# Walking the interface between a nanobody and a bacterial antitoxin

The starting design is a 119-residue nanobody that sits against a helix and the neighbouring strands of a bacterial antitoxin. All structures and outcomes here are computed predictions, untested by experiment.

Target sequence: MTTISISQLKMNPSPIIALASDYPIAVENRNKVKAYIVGKQLFEKIISLLEDSLDTKEVKKADFAKGKNFETVARDLGI

Starting nanobody: QVQLQESGGGLVQAGGSLRLSCAASGSTFTFDVMGWYRQAPGKLRELVAAIADSGFALYADSVKGRFTISRDNAKNTVYLQMNSLKAEDTAVYYCNAQYEAGGKEYKYWGQGTQVTVSS

Backbone model:
Amino acid sequence: MTTISISQLKMNPSPIIALASDYPIAVENRNKVKAYIVGKQLFEKIISLLEDSLDTKEVKKADFAKGKNFETVARDLGI
Amino acid sequence: QVQLQESGGGLVQAGGSLRLSCAASGSTFTFDVMGWYRQAPGKLRELVAAIADSGFALYADSVKGRFTISRDNAKNTVYLQMNSLKAEDTAVYYCNAQYEAGGKEYKYWGQGTQVTVSS
């Protein structure tokens, strides 16, 4: 688990985006995780896996490419 | 061709220190990110620390306060100072470097260096 503060994000947005390429970065405020930053490649990989899984299952879900909640989608696939 | 070479691994007692180095050759550019990952037997590779060309550093929660990453952009070299080592730090440590050009990301990996912490 890799965690940064809101203040670090405010002061270093571009470096943090670059660092999030392969691994999620948790963003915390007052010791509570508020969000995750996920790099483009990781996000697209997860969406691809979800699309493949939905094609093999009888499940009608909302279009994942429209930016549905990432953690909810990942949990449904067991990621 | 870009090549990354790690050095500085070895056997050390718990509470001890090691300094890892990784030099990149075959590039004429500064990497956007350099970093260290580790993999213990039977576990997934995990991020240990990464540092952007700006000097901003990010650490895994498990190593914060004990490890320090730094880089020398002129030498295309990244360092990991590992203090207060624990048995849980035993792993193969891999150097990583990333470069973005033309909208594409290029990633490079070293061969790894073994770090063993005895209790």

Numbering runs sequentially along each chain, without an antibody scheme. In the binder's CDR2 loop, F56 lies against target N12, P15, I16 and L19, binder L58 meets target T2, L19 and I25, and binder A52 rests on target P15. From CDR1, V33 covers target A18 and L19.

In CDR3, E105 hydrogen-bonds to target S21 and Q41, while binder K107 forms a salt bridge with target D22. From the framework, Y37 and R45 contact target Y23, and binder D61 hydrogen-bonds to target M1 and T3.

Each mutant is built on the current lead, initially this design, and every swap is in the binder.

## CDR2 and the surface around target P15 and L19

The predicted outcome of F56R with L58I is a large loss of binding. Arginine brings charge to a mostly nonpolar patch, and isoleucine reshapes the side chain beside target I25. The mutant cannot be placed reliably, so its new contacts are unknown and any explanation is an inference.

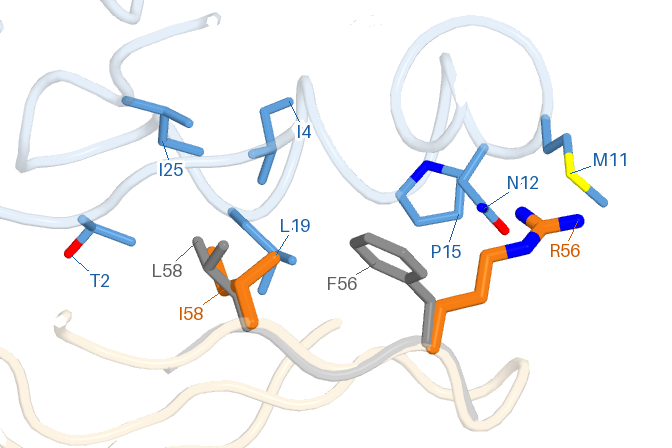
F56R and L58I are overlaid on the earlier pose, old side chains gray and new ones orange, with target residues including P15, L19 and I25 in blue. These views use one predicted model apiece and draw its polar contacts as dashes; some don't hold up in repeat predictions, and the text doesn't count them.

Pairing F56R with K107T is predicted to weaken binding sharply. No dependable pose emerges, but the pair removes both the ring over target P15 and the charge facing target D22, and either loss could matter.

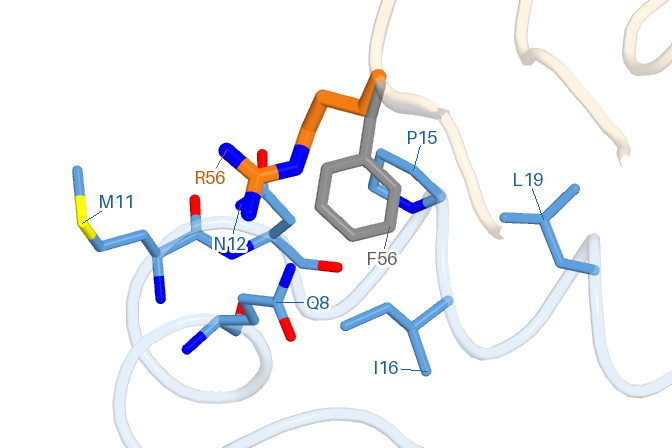
F56R is overlaid on the earlier pose near target N12, P15, I16 and L19.

The modelled grip of the F56H and E105D mutant loosens greatly, leaving its placement uncertain. Histidine is smaller and more polar than phenylalanine, and the shorter aspartate may fail to reach target S21 and Q41.

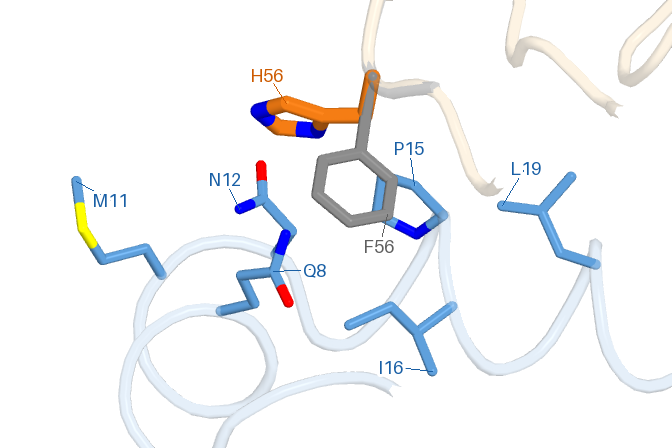
F56H is superimposed on the earlier pose beside target P15, I16 and L19.

With A52V and F56I in place, the binder is predicted to fall far behind the current lead. Its position is unresolved, but valine may crowd target P15, while isoleucine lacks the flat face that covers it.

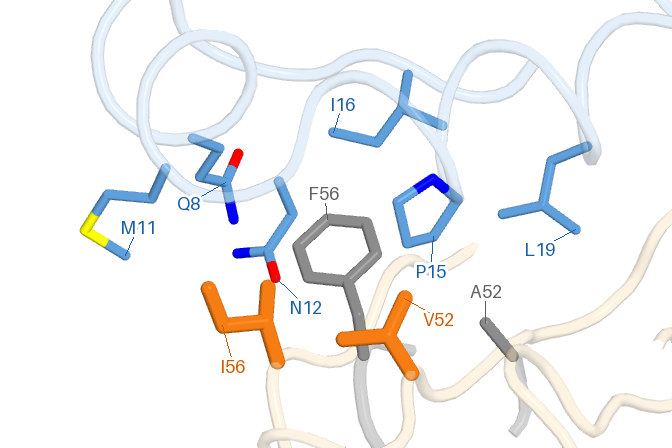
A52V and F56I appear with target P15, I16 and L19.

The computed outcome of S54L with L58F is a loss of binding, without a trustworthy pose. The original serine only grazes target P15, whereas binder L58 fits among target T2, L19 and I25, where a ring may be too bulky.

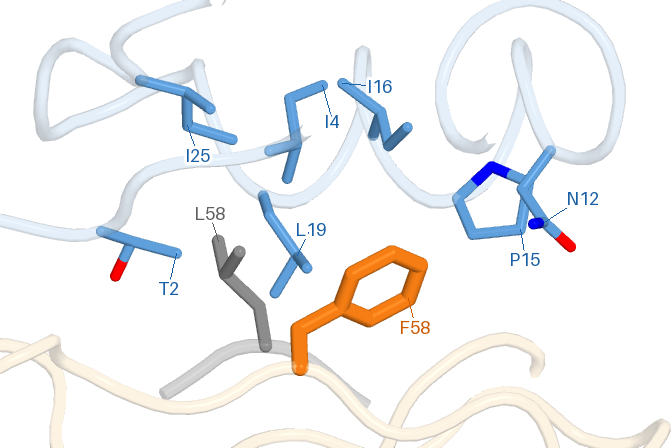
L58F is shown with target T2, L19 and I25.

Combining S54W and L58I is expected to weaken binding severely. The new contacts are uncertain: tryptophan may be too large beside target P15, or isoleucine, which branches closer to the backbone, may pack less well than leucine.

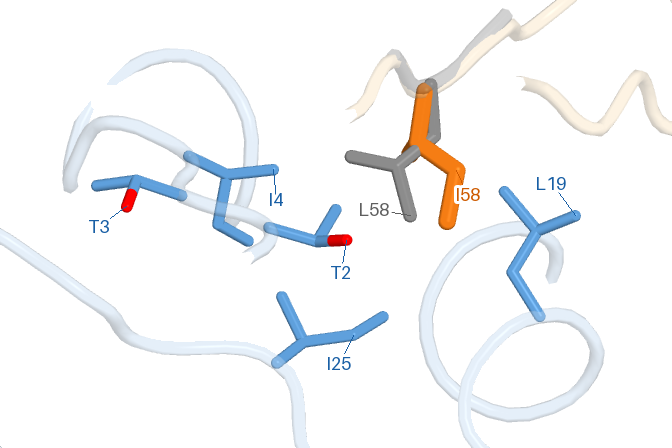
L58I is laid onto the earlier pose near target T2, L19 and I25.

The predicted grip of the F56Y and L58F mutant loosens markedly. Both swaps look conservative, yet no convincing pose remains. The original residues share target L19, so an added hydroxyl and a second ring may overfill that region.

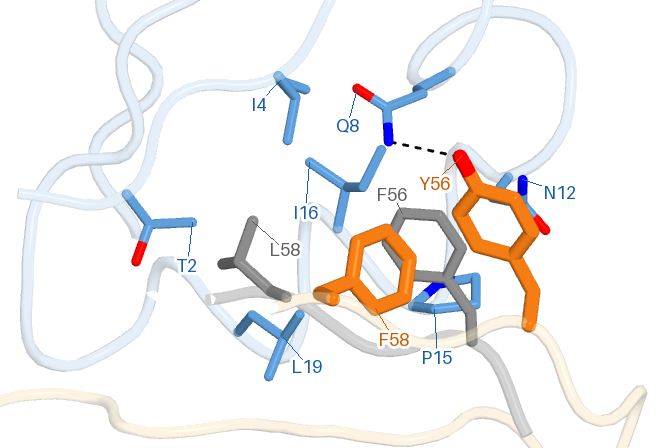
F56Y and L58F appear with target T2, P15 and L19.

With F56V and L58M, the binder is computed to trail the current lead badly and has no settled placement. Valine probably cannot span target N12, P15, I16 and L19 as the ring does, and methionine's flexibility may add a cost.

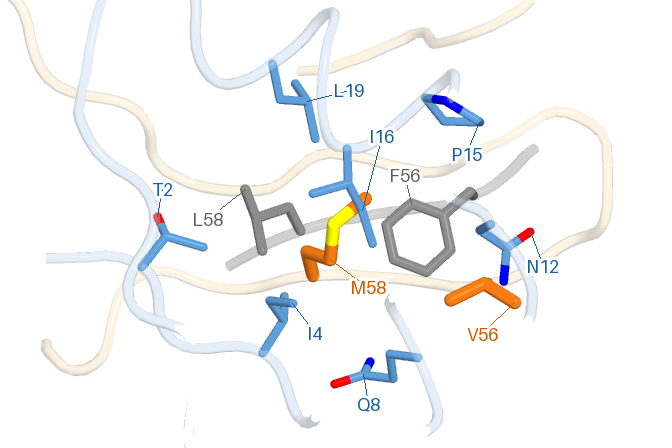
F56V and L58M are drawn with target I4, P15 and L19.

## Positions facing target T2, L19 and D22

The predicted outcome of Y59H with K107H is no real change in binding, so neither is kept. Binder position 59 only brushes target T2 either way. Binder H107 trades the salt bridge for hydrogen bonds to target D22 and Q41, and binder L58 picks up target I4. These changes may roughly cancel.

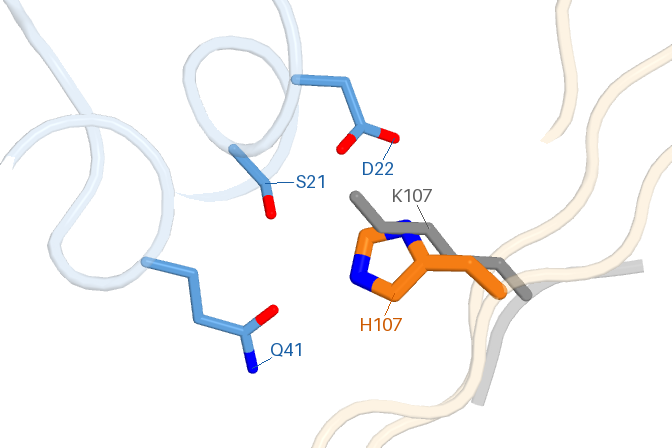
K107H is shown with target S21, D22 and Q41.

Together, A50E and F56D are predicted to weaken binding greatly. Binder A50 originally just reaches target L19, which F56 also covers. No reliable pose results, plausibly because burying carboxylates against a leucine strips away their water without supplying polar partners.

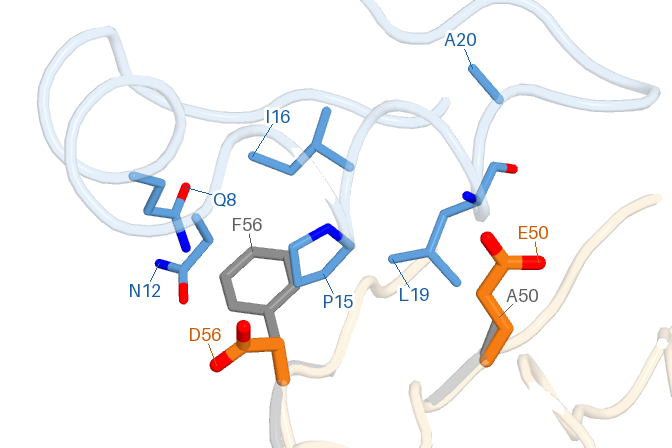
A50E and F56D are overlaid on the earlier pose near target P15, I16 and L19.

The modelled grip of the L58K and Y59F mutant loosens drastically, and its pose is unclear. Lysine between target L19 and I25 seems the likelier cause, since binder position 59 makes little contact, but the swaps are not tested separately.

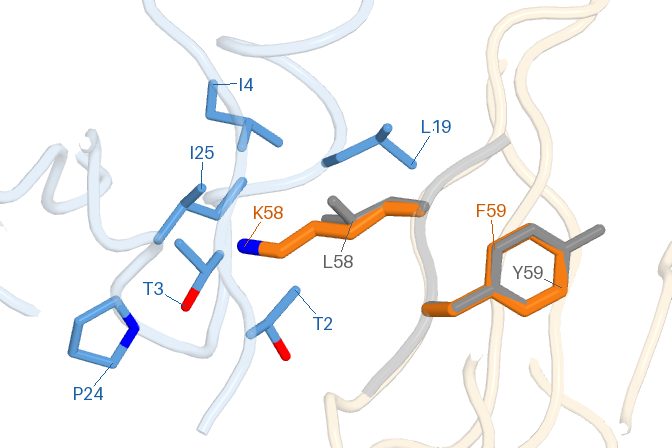
L58K and Y59F are superimposed on the earlier pose beside target T2, L19 and I25.

With F56I and E105L in place, the binder is expected to underperform the current lead by a wide margin. Its contacts cannot be assigned, but it gives up both the ring over target P15 and the side-chain hydrogen bonds to target S21 and Q41.

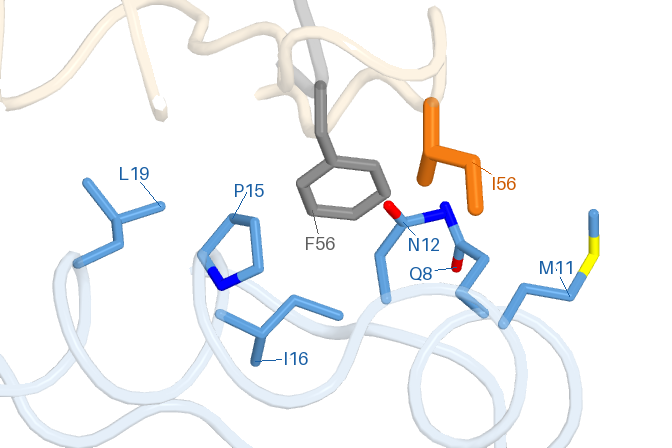
F56I appears with target N12, P15, I16 and L19.

The computed outcome of F56L with L58M is a loss of binding, again with an uncertain pose. Both side chains stay hydrophobic, which suggests that the surface around target L19 selects for shape as well.

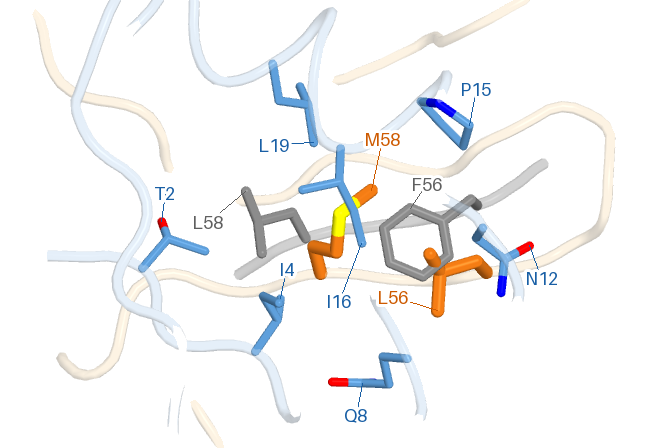
F56L and L58M are shown with target T2, P15 and L19.

## CDR3 and target S21, D22 and Q41

Pairing Y59P with E105H is predicted to improve binding, and this mutant becomes the current lead. Proline, like tyrosine, only skims target T2. Histidine gives up glutamate's hydrogen bonds and rests against target Q41, while binder Q98 gains a hydrogen bond to target D22. Removing negative charge near D22 may help, as might a stiffer backbone at the proline, but neither swap can be credited alone.

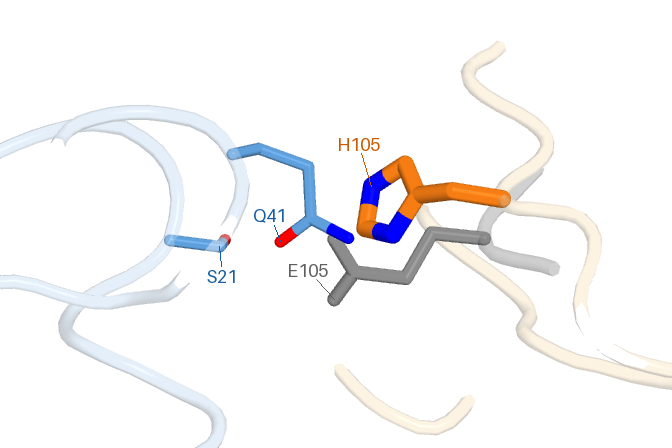
E105H is drawn with target S21 and Q41.

The modelled grip of the Q98S and K104R mutant tightens, and both swaps carry forward. Serine loses glutamine's hydrogen bonds to target S21 and D22, while binder H105 gains one to D22. Binder position 104 has no lasting target contact before or after. The smaller serine may make room for histidine, but the contacts do not clearly explain the gain.

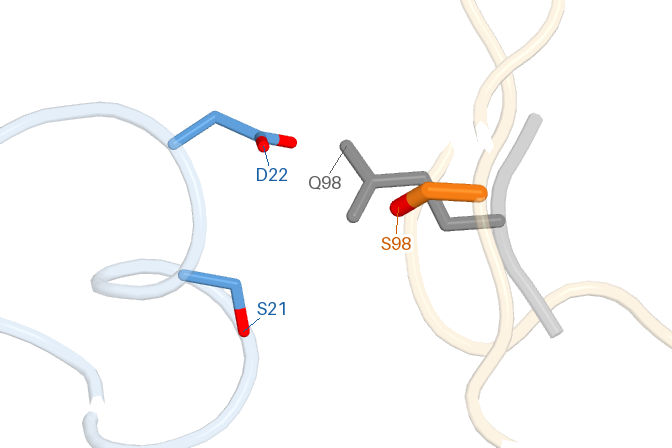
Q98S appears with target S21 and D22.

With S54D and K107R added, the binder is predicted to outbind the current lead and replaces it. Binder K107 by now hardly reaches target D22, whereas arginine lies against it, forms a salt bridge and hydrogen-bonds to its backbone. Arginine's broad charged group suits such a role, though its contribution is not isolated: binder D54 also packs more closely on target P15. Elsewhere, binder Y37, L58 and G103 pick up contacts with target Y23, I4 and Q41, respectively.

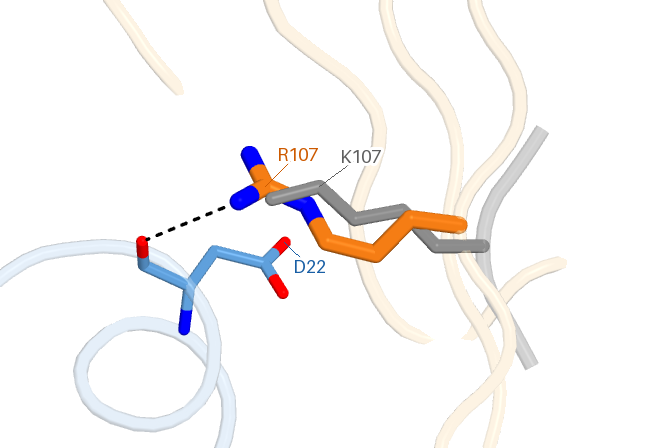
K107R is shown with target D22.

## CDR1 and target A18

The predicted outcome of V33N with D53S is no real change in binding, so the current lead stays. Valine packs against target A18 and L19, while asparagine keeps L19 and hydrogen-bonds to target D22 and the A18 backbone. Binder position 53 makes no steady contact, and binder L58 loses target I4. The new bonds may merely repay the lost packing and the cost of burying an amide.

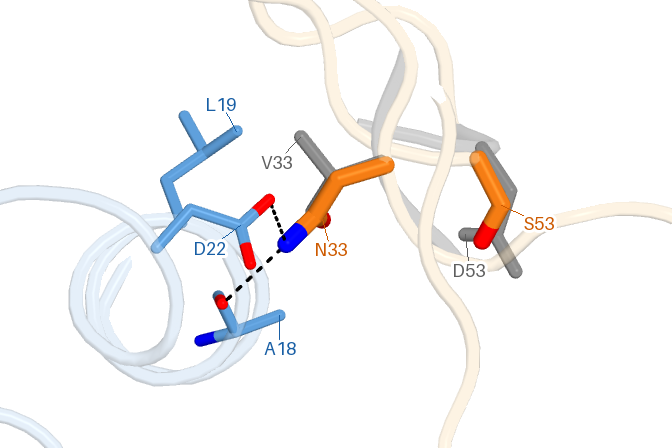
V33N and D53S appear with target A18, L19 and D22.

Combining V33N with Y99R has essentially no effect on computed binding, and neither is kept. Asparagine makes the same bonds, the contact with target I4 again disappears, and binder position 99 has no stable target partner in either form. Extra hydrogen bonds need not bring a net gain.

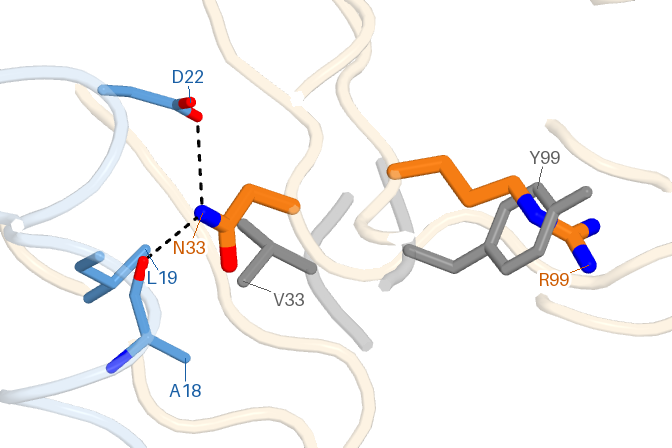
V33N and Y99R are drawn with target A18, L19 and D22.

## The whole interface

The best design carries S54D, Y59P, Q98S, K104R, E105H and K107R. It is predicted to bind far better than the start, with moderate confidence in the modelled interface.

Final nanobody: QVQLQESGGGLVQAGGSLRLSCAASGSTFTFDVMGWYRQAPGKLRELVAAIADDGFALPADSVKGRFTISRDNAKNTVYLQMNSLKAEDTAVYYCNASYEAGGRHYRYWGQGTQVTVSS

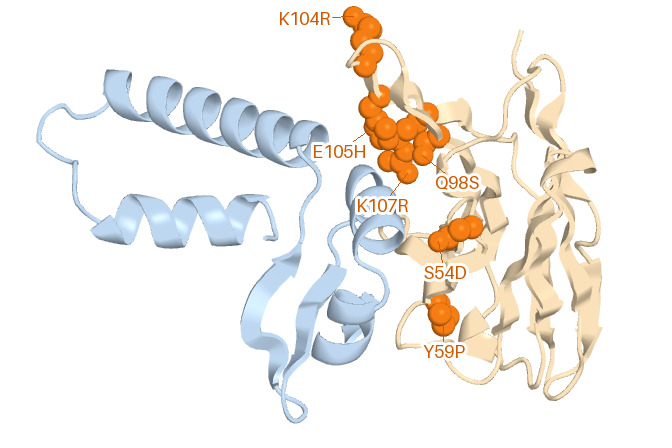
The final complex shows the target in pale blue, the binder in pale orange and the changed side chains as orange spheres.

The predictions favor a closely fitted hydrophobic centre, with binder F56 over target P15, I16 and L19, and binder L58 against target T2, I4, L19 and I25. Every mutant altering either position fares worse, though always with a second swap present. Binder V33 and A52 border this centre, while framework Y37, L47 and D61 hold target Y23 and the N-terminus.

Around target D22 and Q41, the predictions favor hydrogen-bond donors and positive charge: arginine at binder position 107, histidine at 105 and a small serine at 98, which hydrogen-bonds to D22 in the final model. Each arrives with a partner swap, so the support is for the combinations.

Binder position 33 appears to accept valine or asparagine, and position 59 tolerates quite different side chains. The predictions argue against putting charge beside target L19, or changing size and branching at binder positions 56 and 58, even with swaps that look conservative.